The surface covered by this nanobody was mostly helical, with aromatic side chains set among charged and polar ones. It belonged to the RNA polymerase sigma factor 54 core-binding domain-containing protein of Niallia circulans.

Target sequence, possibly a single domain: MNNPLIEVDQYIDEKINNLIDYVKSPSGNLYDFLLEQARFLNLSTLDFKYLSYFIYTVDENGYLSQPLESICSDFHIEKEKGEFILDILHGLEPAGIGARNLQESLLIQLQRKYSDNKLAQLIITDYFNLFASKKWRLIEKKLSVSIKKIQEIKDLIETLQPRPGL

Starting nanobody: QVQLQESGGGLVQPGGSLRLSCIASGRSISDLSVGWFRQVPGKERTFVSGIYVSDGSTYYVNSVKGRFTISRDRAKNTVYLQMNSLKPEDTAVYYCAAADVEDMKPYWGQGTQVTVSS

Numbering runs sequentially along each chain and follows no antibody scheme. Target F40 lay among binder residues S33, F37, A97, A99 and P106, while target D32, F33, E36 and Q37 formed a patch under binder F47 and Y59. The binder's CDR3 also reached target R39, N42 and F48. All structures and outcomes described here were computed, and none was measured by experiment. Each round made one edit to the reference, the best design up to that point.

## Round 1: V34M

V34M lengthened a CDR1 valine that only grazed target E36 and F40. Carrying it, the binder was predicted to attach far less firmly, and the starting design remained the reference. No reliable binding pose emerged, and the valine's faint contacts did not explain so large a loss.

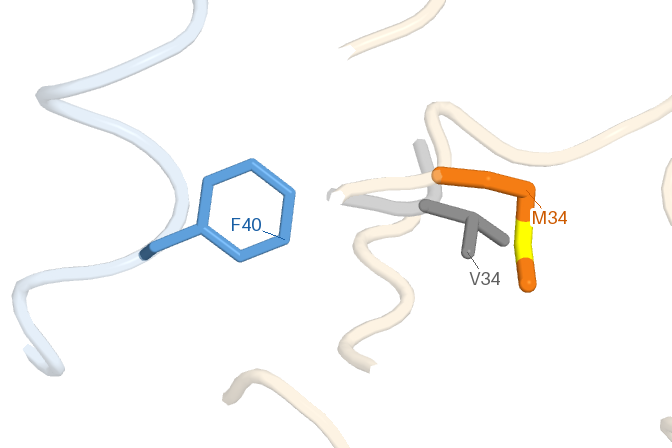
V34M beside target F40, with the old side chain in gray, the new one in orange and target residues in blue. In every panel, a dashed line is a polar contact in that particular model; a bond that most other predictions lack is treated as absent in the text.

## Round 2: P106A

P106A replaced a CDR3 proline that rested against target F40 and N42. With this edit, the modelled binder appeared to bind more tightly, and it became the reference. Alanine kept the F40 contact and made a backbone hydrogen bond to N42. Proline lacks an amide hydrogen and restricts the chain, so freeing the backbone plausibly allowed that bond.

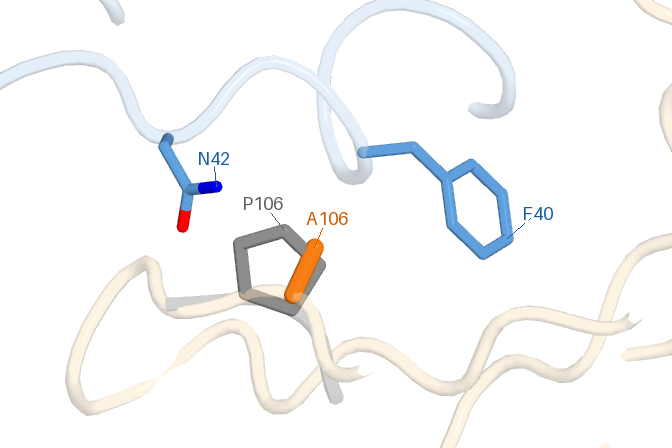
P106A with target F40 and N42.

## Round 3: Y59V

Y59V exchanged the CDR2 tyrosine that lay across target D32, F33 and E36. Predicted binding got much worse, and the binder could not be placed with confidence. Valine was probably too short to cover a patch that the aromatic ring had spanned.

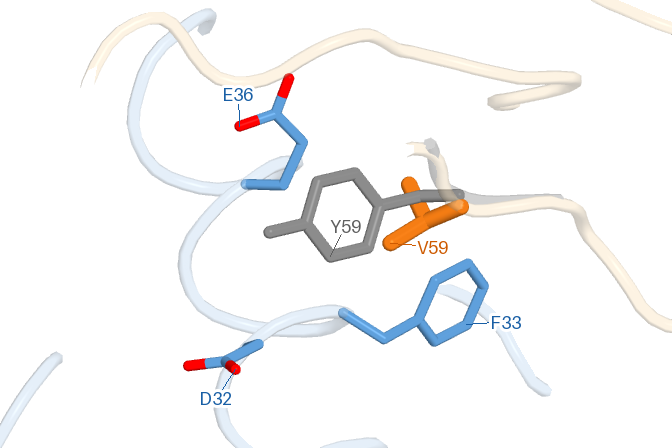
Y59V laid onto the reference pose, with target D32, F33 and E36.

## Round 4: S33Q

S33Q altered the CDR1 serine that hydrogen-bonded to target E36 and touched F40. The variant's engagement with the target was predicted to fade. Glutamine bonded to both the side chain and backbone of E36 and packed against E36 and F40. These richer contacts did not account for the loss, though confining a long, flexible side chain may have carried a cost.

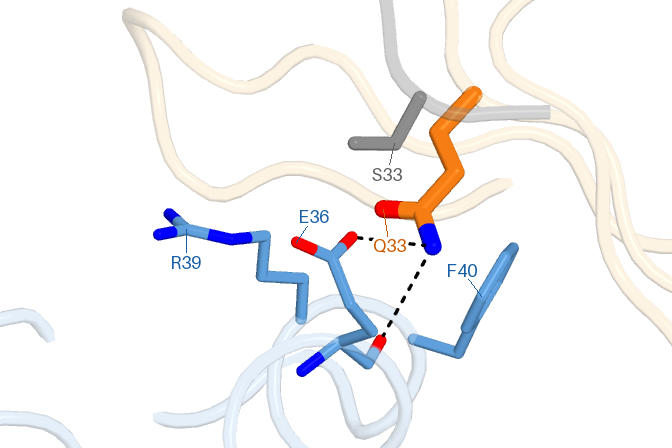
S33Q with target E36, R39 and F40.

## Round 5: S33H

S33H put a ring in place of the same serine, beside target E36 and F40. Carrying it, the binder was expected to attach much less firmly. Histidine hydrogen-bonded to and leaned on target R39 instead, while binder V101 lost its own R39 contact. The ring seemed to have both given up the E36 bond and disturbed CDR3.

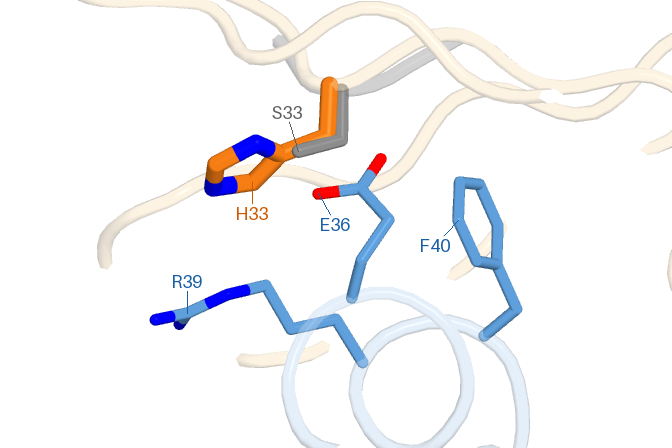
S33H with target E36, R39 and F40.

## Round 6: S33T

S33T added a methyl group to the serine that met target E36 and F40. With threonine, the binder appeared in the model to bind less tightly. Both the hydrogen bond and the F40 contact survived, leaving the cause unclear, although the branch may have fitted awkwardly.

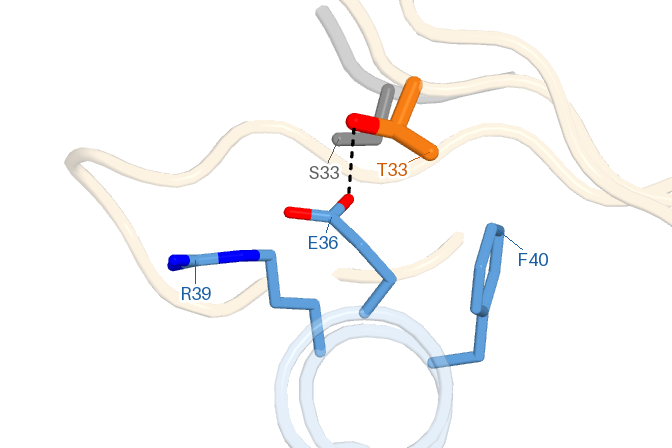
S33T with target E36, R39 and F40.

## Round 7: G35S

G35S gave a side chain to a CDR1 glycine in marginal contact with target F40. Computed binding got far worse. Serine packed against F40, and binder Y52 gained a contact with target E36. The added atoms may have crowded F40 and shifted the fit.

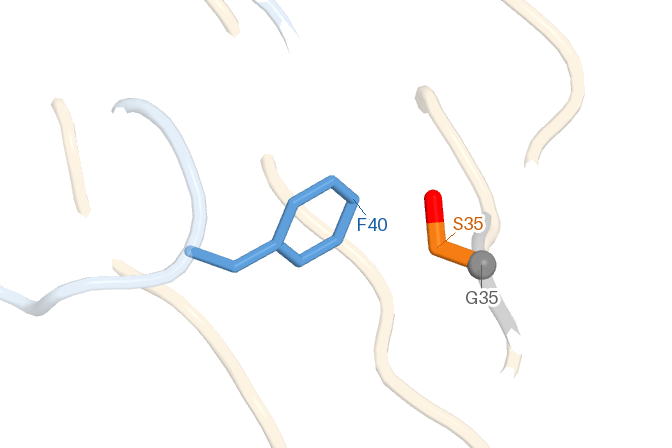
G35S beside target F40.

## Round 8: Y59I

Y59I substituted isoleucine for the tyrosine covering target D32, F33 and E36. This variant's predicted engagement faded sharply, with no dependable pose. Together with the valine result, this suggested that a branched hydrophobic group could not stand in for tyrosine's flat ring and hydroxyl.

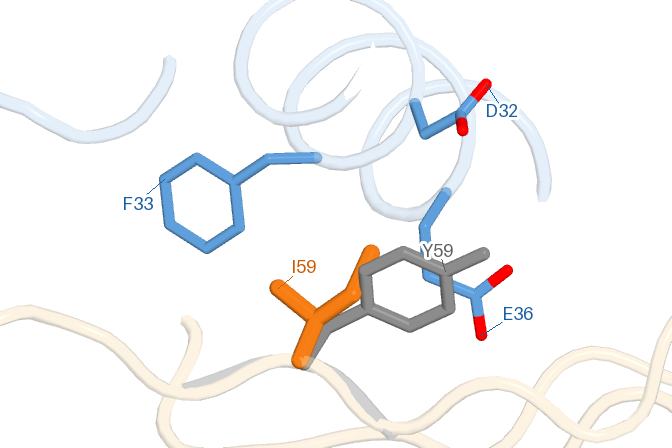
Y59I laid onto the reference pose, with target D32, F33 and E36.

## Round 9: G35P

G35P replaced the glycine that skimmed target F40. Carrying proline there, the binder was predicted to hold far less firmly, and its position on the target became uncertain. Proline both adds bulk and constrains the backbone, and either could have been responsible.

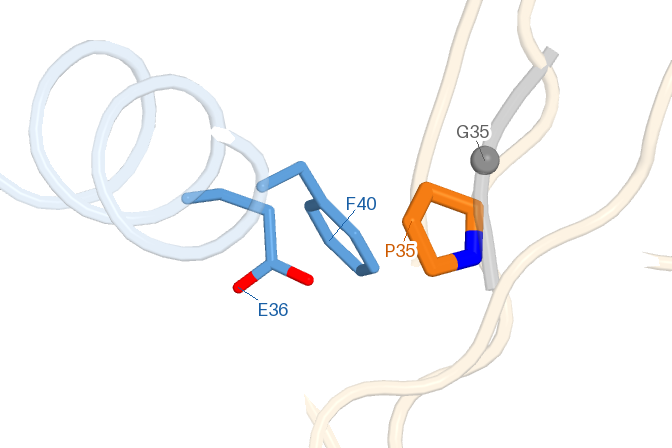
G35P with target E36 and F40.

## Round 10: G35L

G35L placed leucine where glycine had only brushed target F40. With it, the modelled binder appeared to bind much less tightly, and no trustworthy complex was found. Polar, cyclic and hydrophobic replacements had all fared badly, suggesting that glycine's value lay in the room it left.

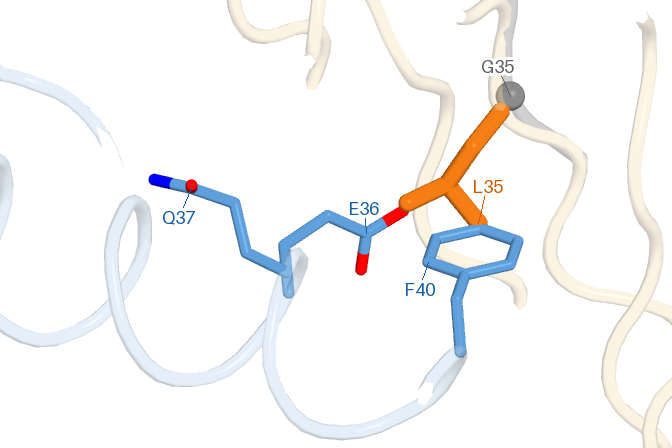
G35L laid onto the reference pose, with target E36, Q37 and F40.

## Round 11: S33P

S33P exchanged the serine contacting target E36 and F40 for proline. Predicted binding got far worse, and no pose could be assigned with confidence. Proline had no hydroxyl to offer E36 and may also have distorted CDR1.

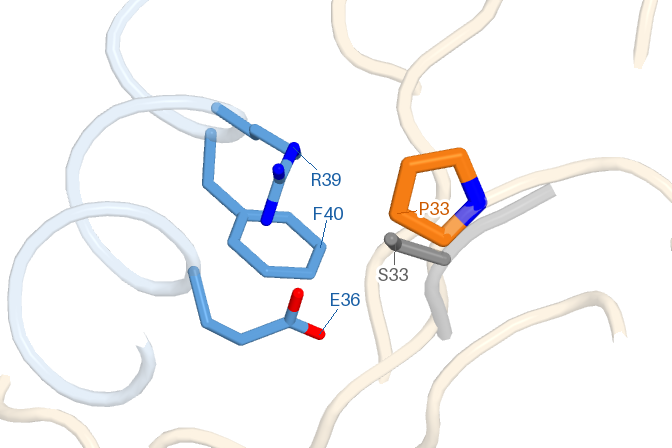
S33P laid onto the reference pose, with target E36, R39 and F40.

## Round 12: M104I

M104I changed the CDR3 methionine that lay against target F48. The variant's engagement was expected to weaken. Isoleucine still touched F48, so any explanation was tentative, but methionine's unbranched chain may have followed the ring more closely.

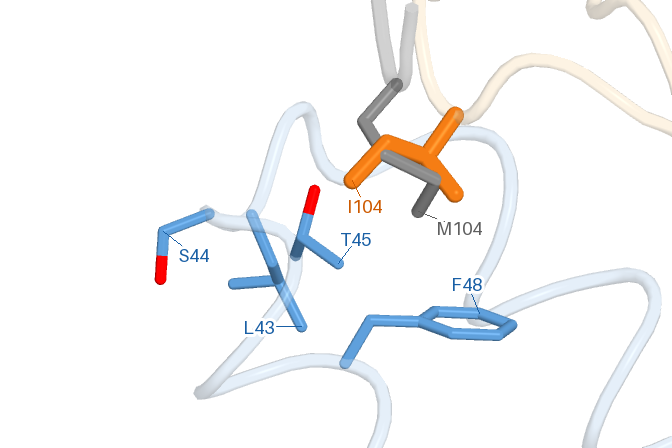
M104I with target L43, S44, T45 and F48.

## Round 13: M104R

M104R brought arginine to the same methionine's place against target F48. Carrying it, the binder was predicted to attach less firmly. The contact again persisted, though a charged tip probably suited this nonpolar partner less well than methionine did.

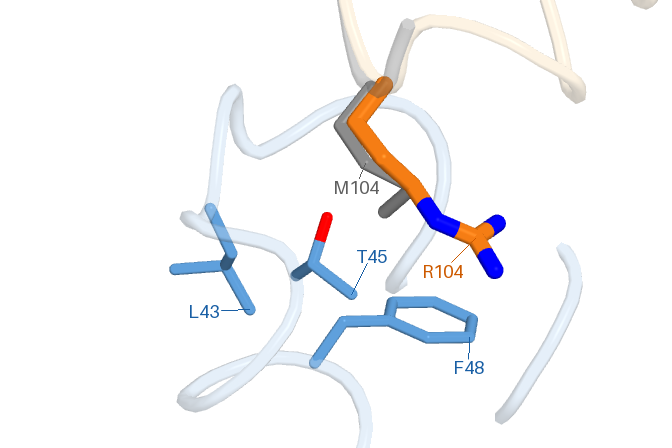
M104R with target L43, T45 and F48.

## Round 14: S33A

S33A put alanine in place of the serine that bonded to target E36 and touched F40. With this edit, the binder appeared in the calculations to bind far less tightly. Alanine made no hydrogen bond and scarcely reached either residue. Across the substitutions, the position seemed to need a hydrogen-bond donor on a very compact side chain.

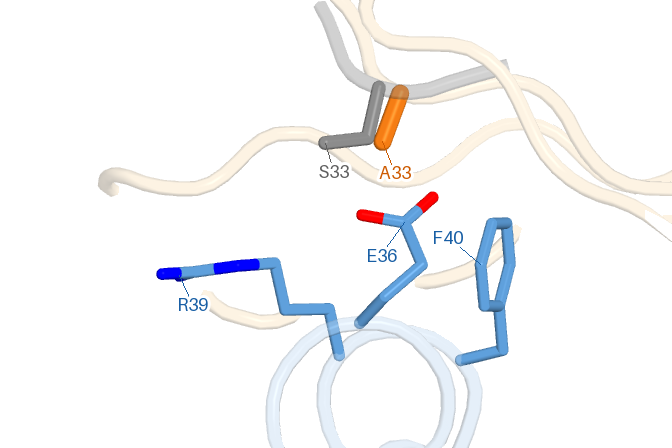
S33A with target E36, R39 and F40.

## Round 15: Y52S

Y52S shortened a CDR2 tyrosine that had no consistent contact with the target. Predicted binding got better, and this design, which also carried P106A, became the reference. Serine only grazed target E36, too little to explain the gain. Removing the bulky ring may have let neighbouring residues settle more comfortably.

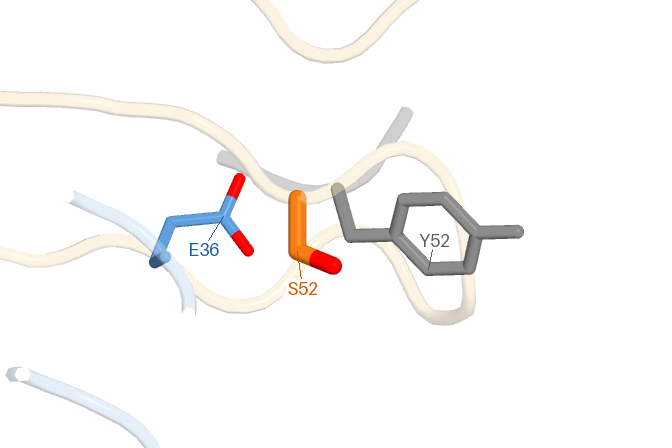
Y52S beside target E36.

## Round 16: A106P

A106P restored proline, now alongside S52, where alanine had touched target F40 and bonded through its backbone to N42. The variant's computed engagement faded. Proline touched both residues but lacked the hydrogen bond. Binder K43 also lost its bond to the backbone of target R112, and binder W108 its contact with F40, suggesting a wider shift in the fit.

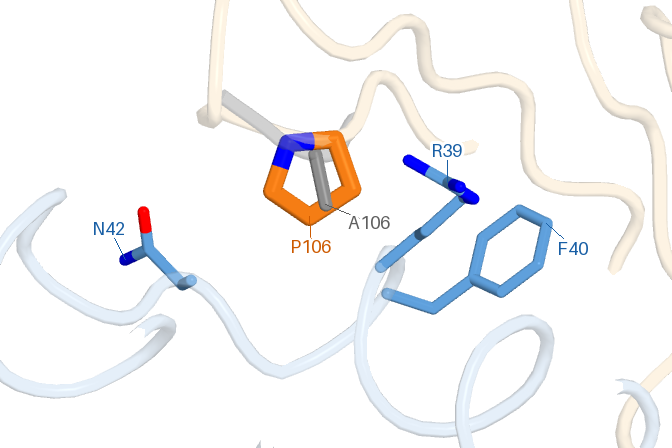
A106P with target R39, F40 and N42.

## Round 17: A106Y

A106Y exchanged the same alanine, beside target F40 and N42, for tyrosine. Carrying it, the binder was predicted to attach far less firmly, and no reliable pose was obtained. Tyrosine retains a backbone amide hydrogen, so its bulk was the likelier difficulty.

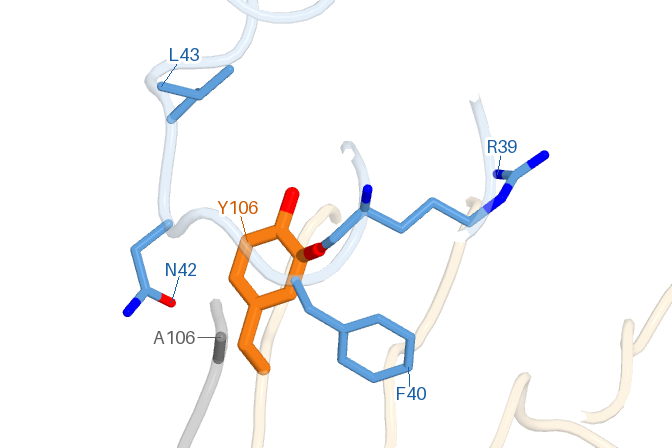
A106Y with target R39, F40, N42 and L43.

## The final design and the target's preferences

The best design was that of round 15. It carried P106A and Y52S and was predicted to bind far better than the starting nanobody.

Final sequence: QVQLQESGGGLVQPGGSLRLSCIASGRSISDLSVGWFRQVPGKERTFVSGISVSDGSTYYVNSVKGRFTISRDRAKNTVYLQMNSLKPEDTAVYYCAAADVEDMKAYWGQGTQVTVSS

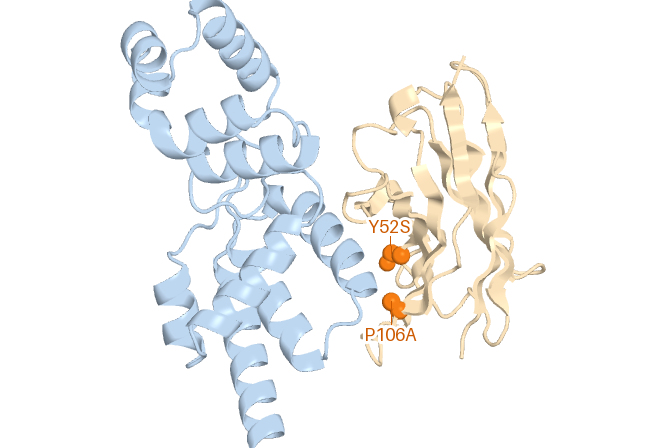
The whole final complex, with the target in pale blue, the binder in pale orange and the side chains changed by Y52S and P106A as orange spheres.

The predictions favored a binder that surrounded target F40 without crowding it. Binder F37, A97, A99, A106 and W108 packed around that ring, with glycine preferred at position 35. Position 106 was best served by a small residue whose backbone could bond to target N42. Elsewhere in the binder, the predictions favored serine at 33 to bond to target E36, tyrosine at 59 to cover target D32, F33 and E36, flexible, nonpolar methionine at 104 against target F48, and serine over tyrosine at 52. Binder K43, F47, V61 and V101 also made contacts but were never varied.

The changes to avoid, by the same predictions, were added bulk at binder positions 34, 35 and 106, proline at 33, 35 or 106, enlarging serine 33 or removing its hydroxyl, branched aliphatic residues at 59 or 104, and arginine at 104. Extra contacts alone were a poor guide, since both favorable edits made a side chain smaller.